Biochemist: We start with a 119-residue nanobody against an Lrp/AsnC ligand binding domain-containing protein from an unclassified Bartonella.

The target sequence is: MKPIFMQLQCVPGKTYEVADMLYTREIVSELYSTSGEFDLLLKIYVAEDKDIGKFLSENVLDIPGIVRSLTTMTFTAF

The starting nanobody is: QVQLVESGGGLVQAGGSLRLSCAASGYPLSTYTVGWYRQAPGKERELVAGILRSSGTTYYADSVKGRFTISRDNAKNTVYLQMNSLKPEDTAVYYCAAFKLGYRRERYWGQGTQVTVSS

Computed backbone of the complex, before any changes:
């Protein structure tokens, strides 16, 4: 199972609330606040039998306070 | 280390109400985000309701919105789940969990309390 990385830009003042929500959903393996264009970086493992796009839409992107997201799929771990 | 004990479960008729309690010892629950989860036989555990440490904001699974209410009593170091208009599909073992944002792997689970809703 390979990780998926997401970067989230949050509504100003909502970053910690979004982070708390992600944590309660038991879906992130790592979660960081970041500088730059995005506010959060998260690492997620999705079960191989699940539709990744649907999973992210239902479990991450429906959280109030997210402005935009960038999803990075991975292929090879070195 | 936080220890959590759930109580308030039991047998209730459909349409009835129950209030679950999640009492904590060790550390103040106010410093943790608290979630109520449930697991019915043969199903995966699902998040039911939560109350966030960062803002006190509450949220609910779609299946329980308008029927369940999570609340916190800091003086009693306890989080509650008021369950109204109960349905047979709400039958499950209910667990509370506490965790802190920003702390590595600080998750604590209770042992669970059974809720059974008869028709």
């Amino acid at each position: 199972m390979k990780p998926i990385f997401m970067q989230l830009q949050c509504v100003p003042g909502k970053t910690y609330e979004v982070a708390d929500m992600l944590y309660t959903r038991e879906i992130v393996s790592e979660l960081y606040s970041t500088s730059g264009e995005f506010d959060l970086l998260l690492k997620i493992y999705v079960a191989e039998d699940k539709d990744i796009g649907k999973f992210l839409s239902e479990n991450v992107l429906d959280i109030p306070g997210i402005v935009r997201s960038l999803t990075t799929m991975t292929f090879t771990a070195f | 280390q936080v220890q959590l004990v759930e109580s308030g479960g039991g047998l209730v008729q459909a349409g009835g109400s129950l209030r679950l309690s999640c009492a904590a010892s060790g550390y103040p629950l106010s410093t943790y985000t608290v979630g109520w989860y449930r697991q019915a036989p043969g199903k995966e555990r699902e998040l039911v309701a939560g109350i966030l440490r960062s803002s006190g904001t509450t949220y609910y699974a779609d299946s329980v919105k308008g029927r369940f209410t999570i609340s916190r009593d800091n003086a009693k170091n306890t989080v509650y789940l008021q369950m109204n208009s109960l349905k047979p599909e709400d039958t499950a073992v209910y667990y509370c969990a506490a965790f802190k944002l920003g702390y590595r792997r600080e998750r604590y689970w209770g042992q669970g309390t059974q809720v059974t809703v008869s028709s």

How does it sit?

Structural biologist: All structures and outcomes here are computed, not measured. Numbering runs sequentially along each chain, without an antibody scheme. The nanobody covers a target helix and the loop residue after it, E26. Its CDR2 meets target E17, D20, M21 and T24, while CDR3 meets A19, D20, Y23 and T24. From its framework, L47 lies against target T24 and R25, Y37 hydrogen-bonds to the T24 backbone, and Y37, R45 and W109 surround E26.

Biochemist: How does a candidate with S55D and Y59L in CDR2 fare?

Structural biologist: Binder S55 grazes target E17, while Y59 rests on M21 and T24 and hydrogen-bonds to T24. The pair scores below the parent sequence, our best design so far. No reliable pose emerges. Aspartate might repel E17 and leucine cannot keep the hydrogen bond, but their effects are inseparable here.

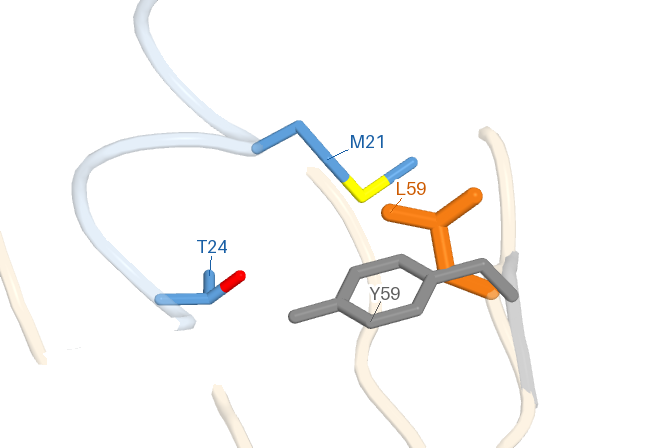
Y59L overlaid on the earlier pose near target M21 and T24, with the old side chain gray, the new one orange and target residues blue. Throughout, dashed lines are the polar contacts of just the one model drawn; the description keeps to bonds found in a majority of the models.

Biochemist: What about T57M?

Structural biologist: This CDR2 threonine hydrogen-bonds to target E17. The candidate ranks about level, so the parent sequence stays. Methionine only brushes E17, suggesting that the bond contributes little.

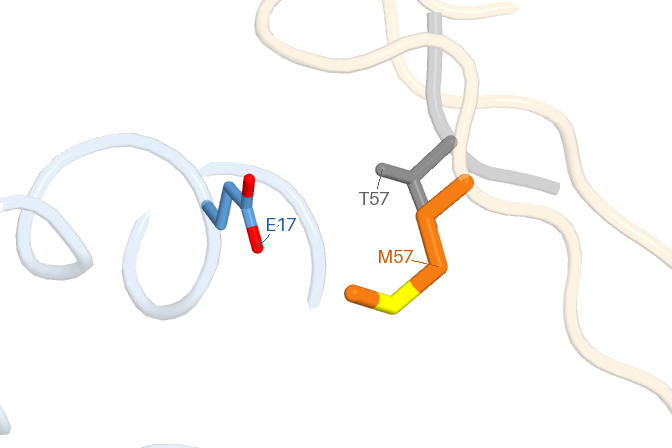
T57M beside target E17.

Biochemist: And S55D together with R105Y?

Structural biologist: Binder S55 skims target E17, and R105 in CDR3 skims Y23. This candidate is inferior by the score, and its placement is uncertain. Both S55D candidates fall behind, which fits repulsion from an acidic patch, though each carries another edit.

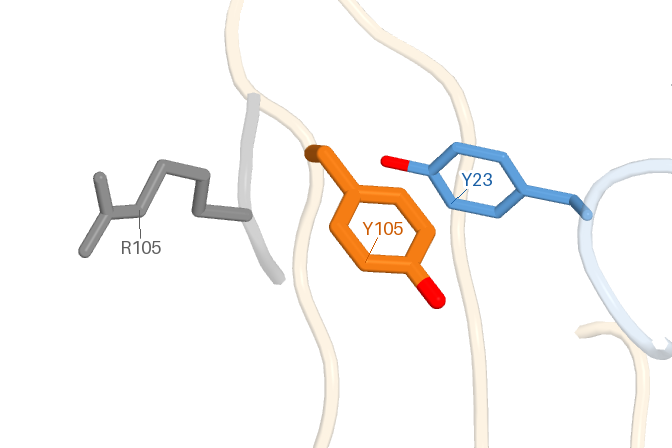
R105Y near target Y23, overlaid on the earlier pose.

Biochemist: What does L101I do in CDR3?

Structural biologist: The leucine lies against target A19 and D20. The score is essentially unchanged, and leucine stays. The candidate has no dependable pose, so I cannot say whether isoleucine packs similarly.

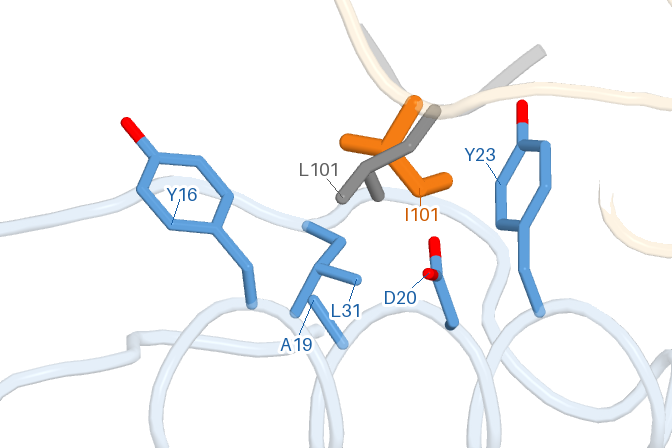
L101I among target Y16, A19, D20, Y23 and L31.

Biochemist: And L101P, replacing that same leucine over A19 and D20?

Structural biologist: It too ranks alongside the parent sequence and is not kept. The pose is again unclear. Leucine's exact shape seems to matter little to the score at this stage.

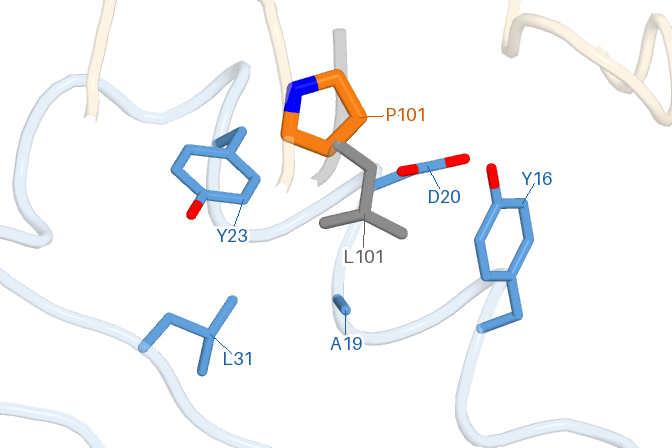
L101P among target Y16, A19, D20, Y23 and L31.

Biochemist: How about F99H with E106R, both in CDR3?

Structural biologist: Binder F99 sits against target Y23 and T24, and E106 has no lasting contact. The candidate scores above the parent sequence and replaces it. H99 keeps the packing and adds a hydrogen bond to target D20, while R106 just reaches Y23. Binder R107 also gains packing and a salt bridge with E26. A polar ring and a more positive loop plausibly suit this acidic surface, but neither edit can be credited alone.

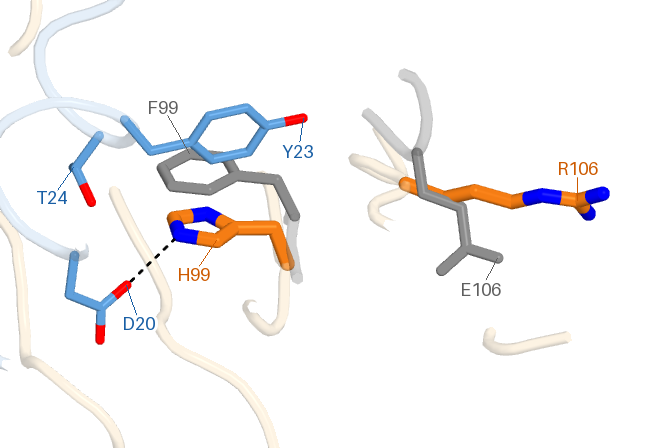
F99H and E106R with target D20, Y23 and T24.

Biochemist: What happens with T57S?

Structural biologist: The threonine still hydrogen-bonds to target E17. The ranking hardly moves, and T57 remains. Serine makes the same bond, so the methyl group appears dispensable.

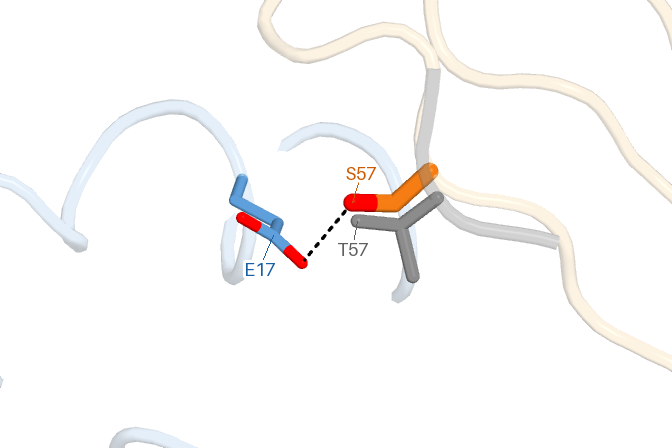
T57S beside target E17.

Biochemist: Suppose we combine H99M and R107L?

Structural biologist: Binder H99 bonds to target D20 and contacts Y23 and T24. R107 hydrogen-bonds to the Y23 backbone, lies against Y23 and E26, and forms the E26 salt bridge. The combination ranks lower, with no trustworthy pose. Neither replacement can supply those polar interactions, a likely cause, though I cannot apportion the loss.

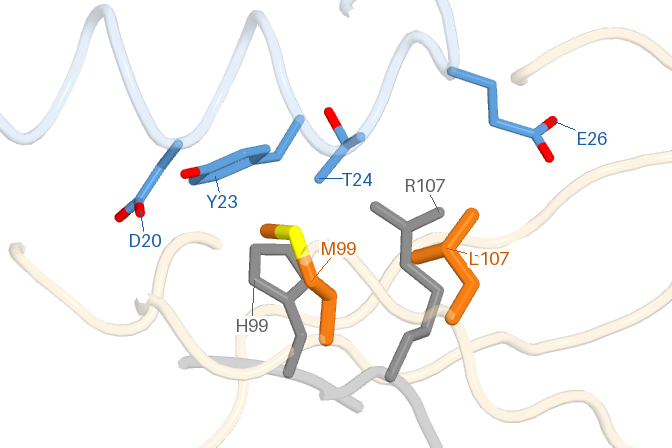
H99M and R107L with target D20, Y23, T24 and E26.

Biochemist: What about L29I in CDR1?

Structural biologist: L29 has no persistent contact with the target. The candidate scores about the same and is set aside. Isoleucine makes none either. Elsewhere, binder L52 loses its packing on target M21 and T57 its bond to E17, at no evident cost.

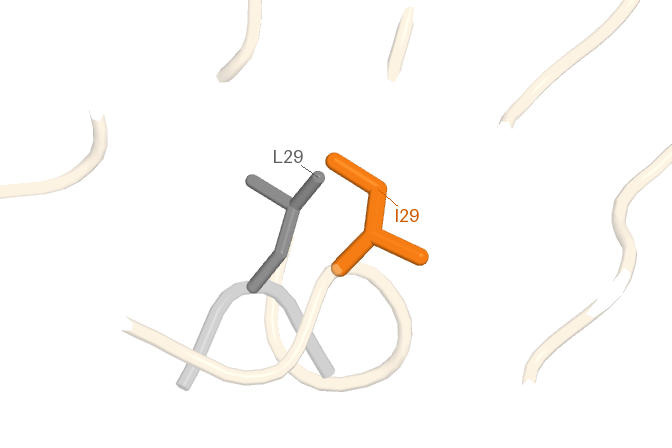
L29I, with no target residue close enough to draw.

Biochemist: And R53V in CDR2?

Structural biologist: The arginine only grazes target D20. This candidate is superior by the score and becomes the parent sequence. Valine also just grazes D20, while binder H99 gains a hydrogen bond to target T24 and L52 loses its packing on E17. The effect may be indirect, since these contacts do not clearly explain it.

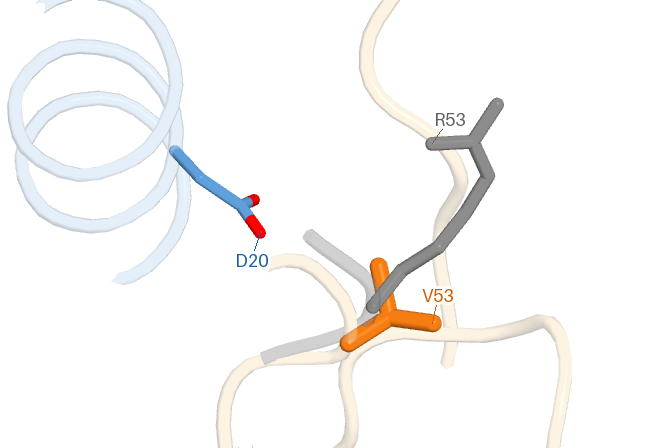
R53V near target D20.

Biochemist: How does T33I in CDR1 compare?

Structural biologist: In the current parent sequence, T33 presses against target D20 and hydrogen-bonds to it. The edit scores far below that design, and no convincing pose is found. Isoleucine lacks the hydroxyl, so it probably leaves the carboxylate short of a partner.

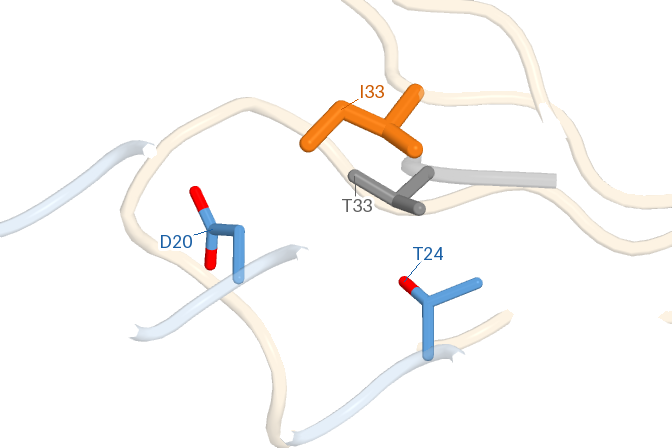
T33I with target D20 and T24.

Biochemist: What about Y59Q?

Structural biologist: By now the tyrosine simply rests on target M21. The candidate ranks far higher and is carried forward. Glutamine keeps that packing and hydrogen-bonds to both the M21 backbone and R25. Binder L52 regains E17, although H99 loses its T24 bond and R105 its packing on Y23. An amide can both donate and accept hydrogen bonds, which likely suits this spot. The leucine in the earlier pair can do neither.

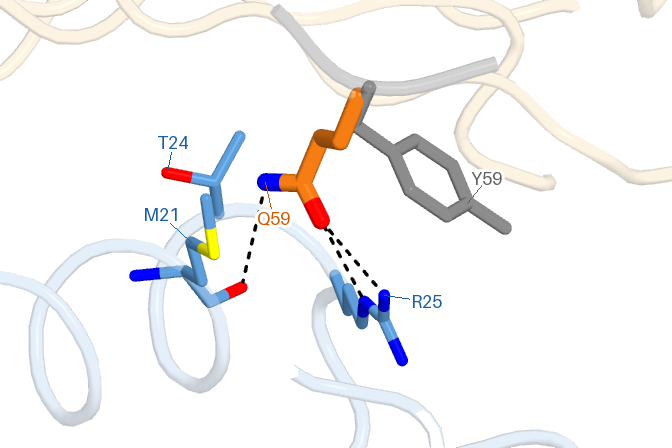
Y59Q with target M21, T24 and R25.

Biochemist: And L52K with L101A?

Structural biologist: Binder L52 covers target E17, D20 and M21, and L101 now covers A19, D20 and Y23. The pair is far inferior by the score, and the model cannot place it with confidence. Exchanging one leucine for a charge and shortening the other may remove too much nonpolar packing.

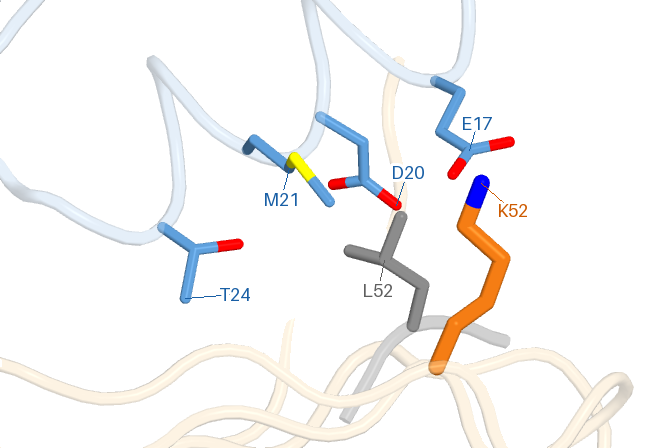
L52K overlaid on the earlier pose, with target E17, D20, M21 and T24.

Biochemist: What if L52K comes with V53I instead?

Structural biologist: L52 has those same three contacts, and V53 only skims target D20. This also scores far below the parent sequence, without a settled pose. The shared L52K is the likely culprit, though it never appears alone. Even beside two acids, lysine may be a poor substitute for leucine's packing.

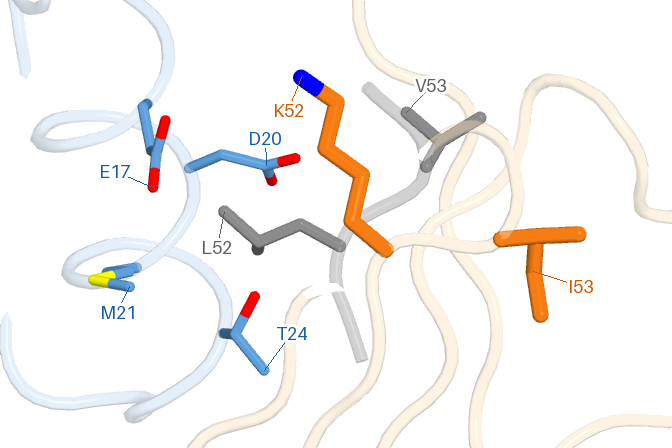
L52K and V53I overlaid on the earlier pose, with target E17, D20, M21 and T24.

Biochemist: How does L29I fare in the current parent sequence?

Structural biologist: L29 still makes no steady target contact. The ranking is practically unchanged, so leucine stays. Isoleucine remains clear of the target, and binder T57 again loses its E17 bond, further suggesting that this bond is optional.

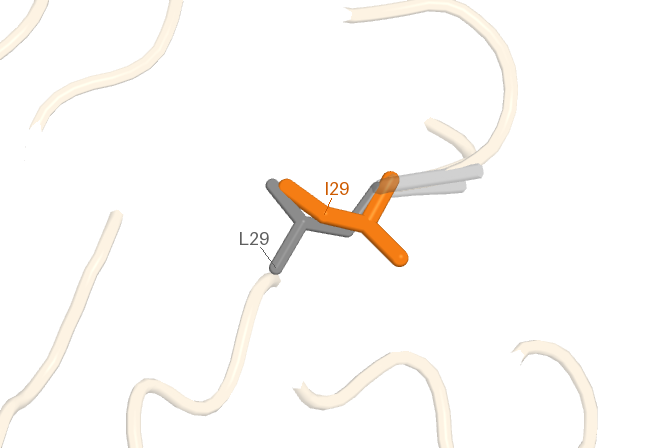
L29I, with no target residue near enough to show.

Biochemist: What about R107I?

Structural biologist: The arginine contacts target Y23 and E26, with its backbone hydrogen bond to the first and salt bridge to the second. The candidate ranks far lower. Isoleucine holds no stable contact. Binder H99 also loses its D20 bond and Y23 packing, and Q59 its M21 backbone bond. New contacts from T33 and Q59 to target T24, and from R105 to Y23, do not compensate. R107 seems to help hold the wider interface in place.

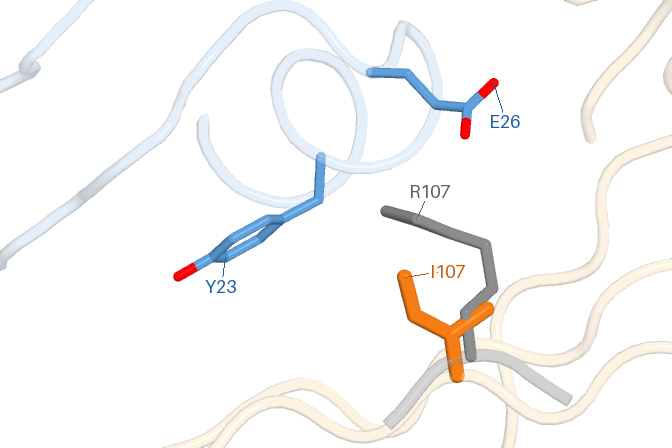
R107I with target Y23 and E26.

Biochemist: And T33V?

Structural biologist: T33 both touches and hydrogen-bonds to target D20. By the score, valine is far inferior. It still packs on D20 but cannot bond to it. Binder Q59 loses its M21 backbone bond and L101 its contacts with A19 and Y23, while R104 picks up Y23. Valine has nearly threonine's shape, so this result and T33I both point to the missing hydroxyl.

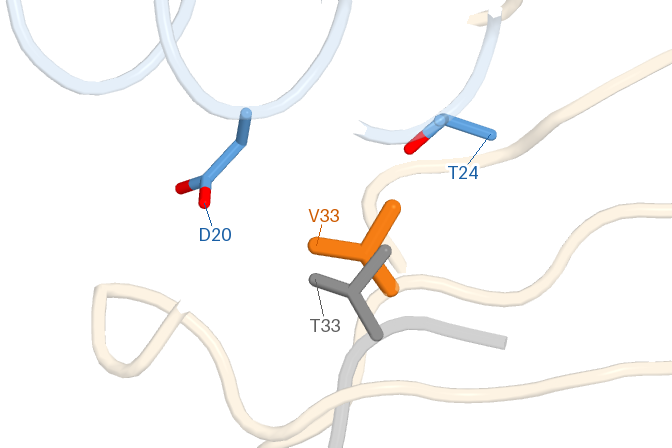
T33V with target D20 and T24.

Biochemist: What does R107Y do?

Structural biologist: It replaces the arginine that links target Y23 and E26. The candidate scores below the parent sequence. Tyrosine keeps a hydrogen bond to the Y23 backbone but loses the packing and salt bridge, while binder R105 settles against Y23. That retained bond may explain why the drop is smaller than with isoleucine.

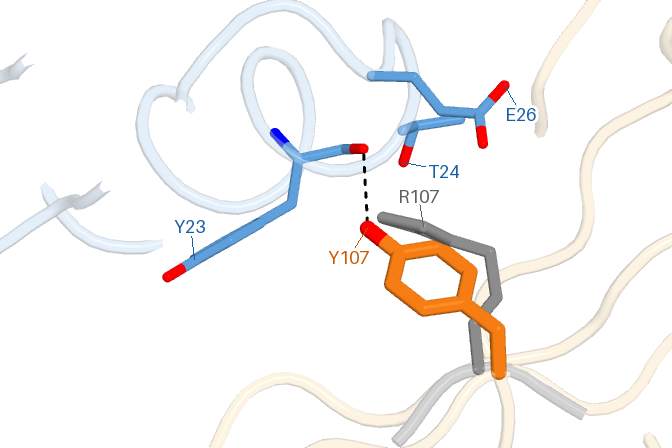
R107Y with target Y23, T24 and E26.

Biochemist: Which design is best overall?

Structural biologist: The one carrying F99H, E106R, R53V and Y59Q. It ranks far higher than the start, with a moderately confident predicted interface.

Its sequence is: QVQLVESGGGLVQAGGSLRLSCAASGYPLSTYTVGWYRQAPGKERELVAGILVSSGTTQYADSVKGRFTISRDNAKNTVYLQMNSLKPEDTAVYYCAAHKLGYRRRRYWGQGTQVTVSS

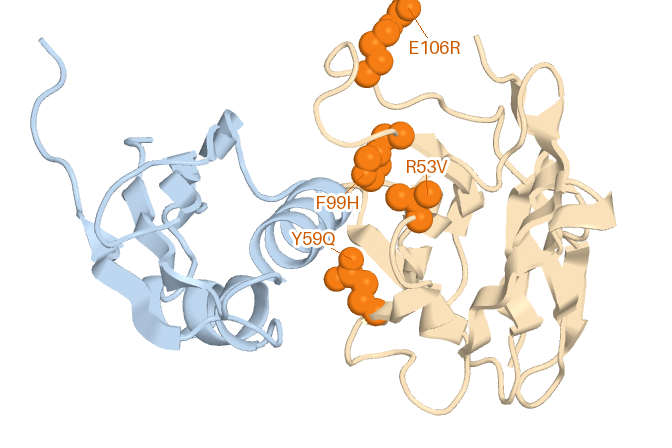
The final complex, with the target pale blue, the binder pale orange and side chains that differ from the start as orange spheres.

Biochemist: So what does this target want from a binder?

Structural biologist: The predictions favor well-placed polar groups along the helix, supported by nonpolar packing. On the binder, that means threonine's hydroxyl at 33 for target D20, glutamine at 59 for the M21 backbone and R25, and arginine at 107 for Y23 and E26. Histidine at 99 also reaches D20, though its gain comes jointly with E106R. Leucine at 52 covers E17, D20 and M21, and valine is preferred to arginine at 53 for unclear reasons. Framework Y37, R45, L47 and W109 hold target T24 to E26, but no edit tests them.

Binder positions 29 and 57 tolerate the edits tried, and 101 does so with uncertain poses. The predictions argue against nonpolar replacements at 33 and uncharged ones at 107. On the weaker evidence of paired edits, they also disfavor lysine at 52 and aspartate at 55.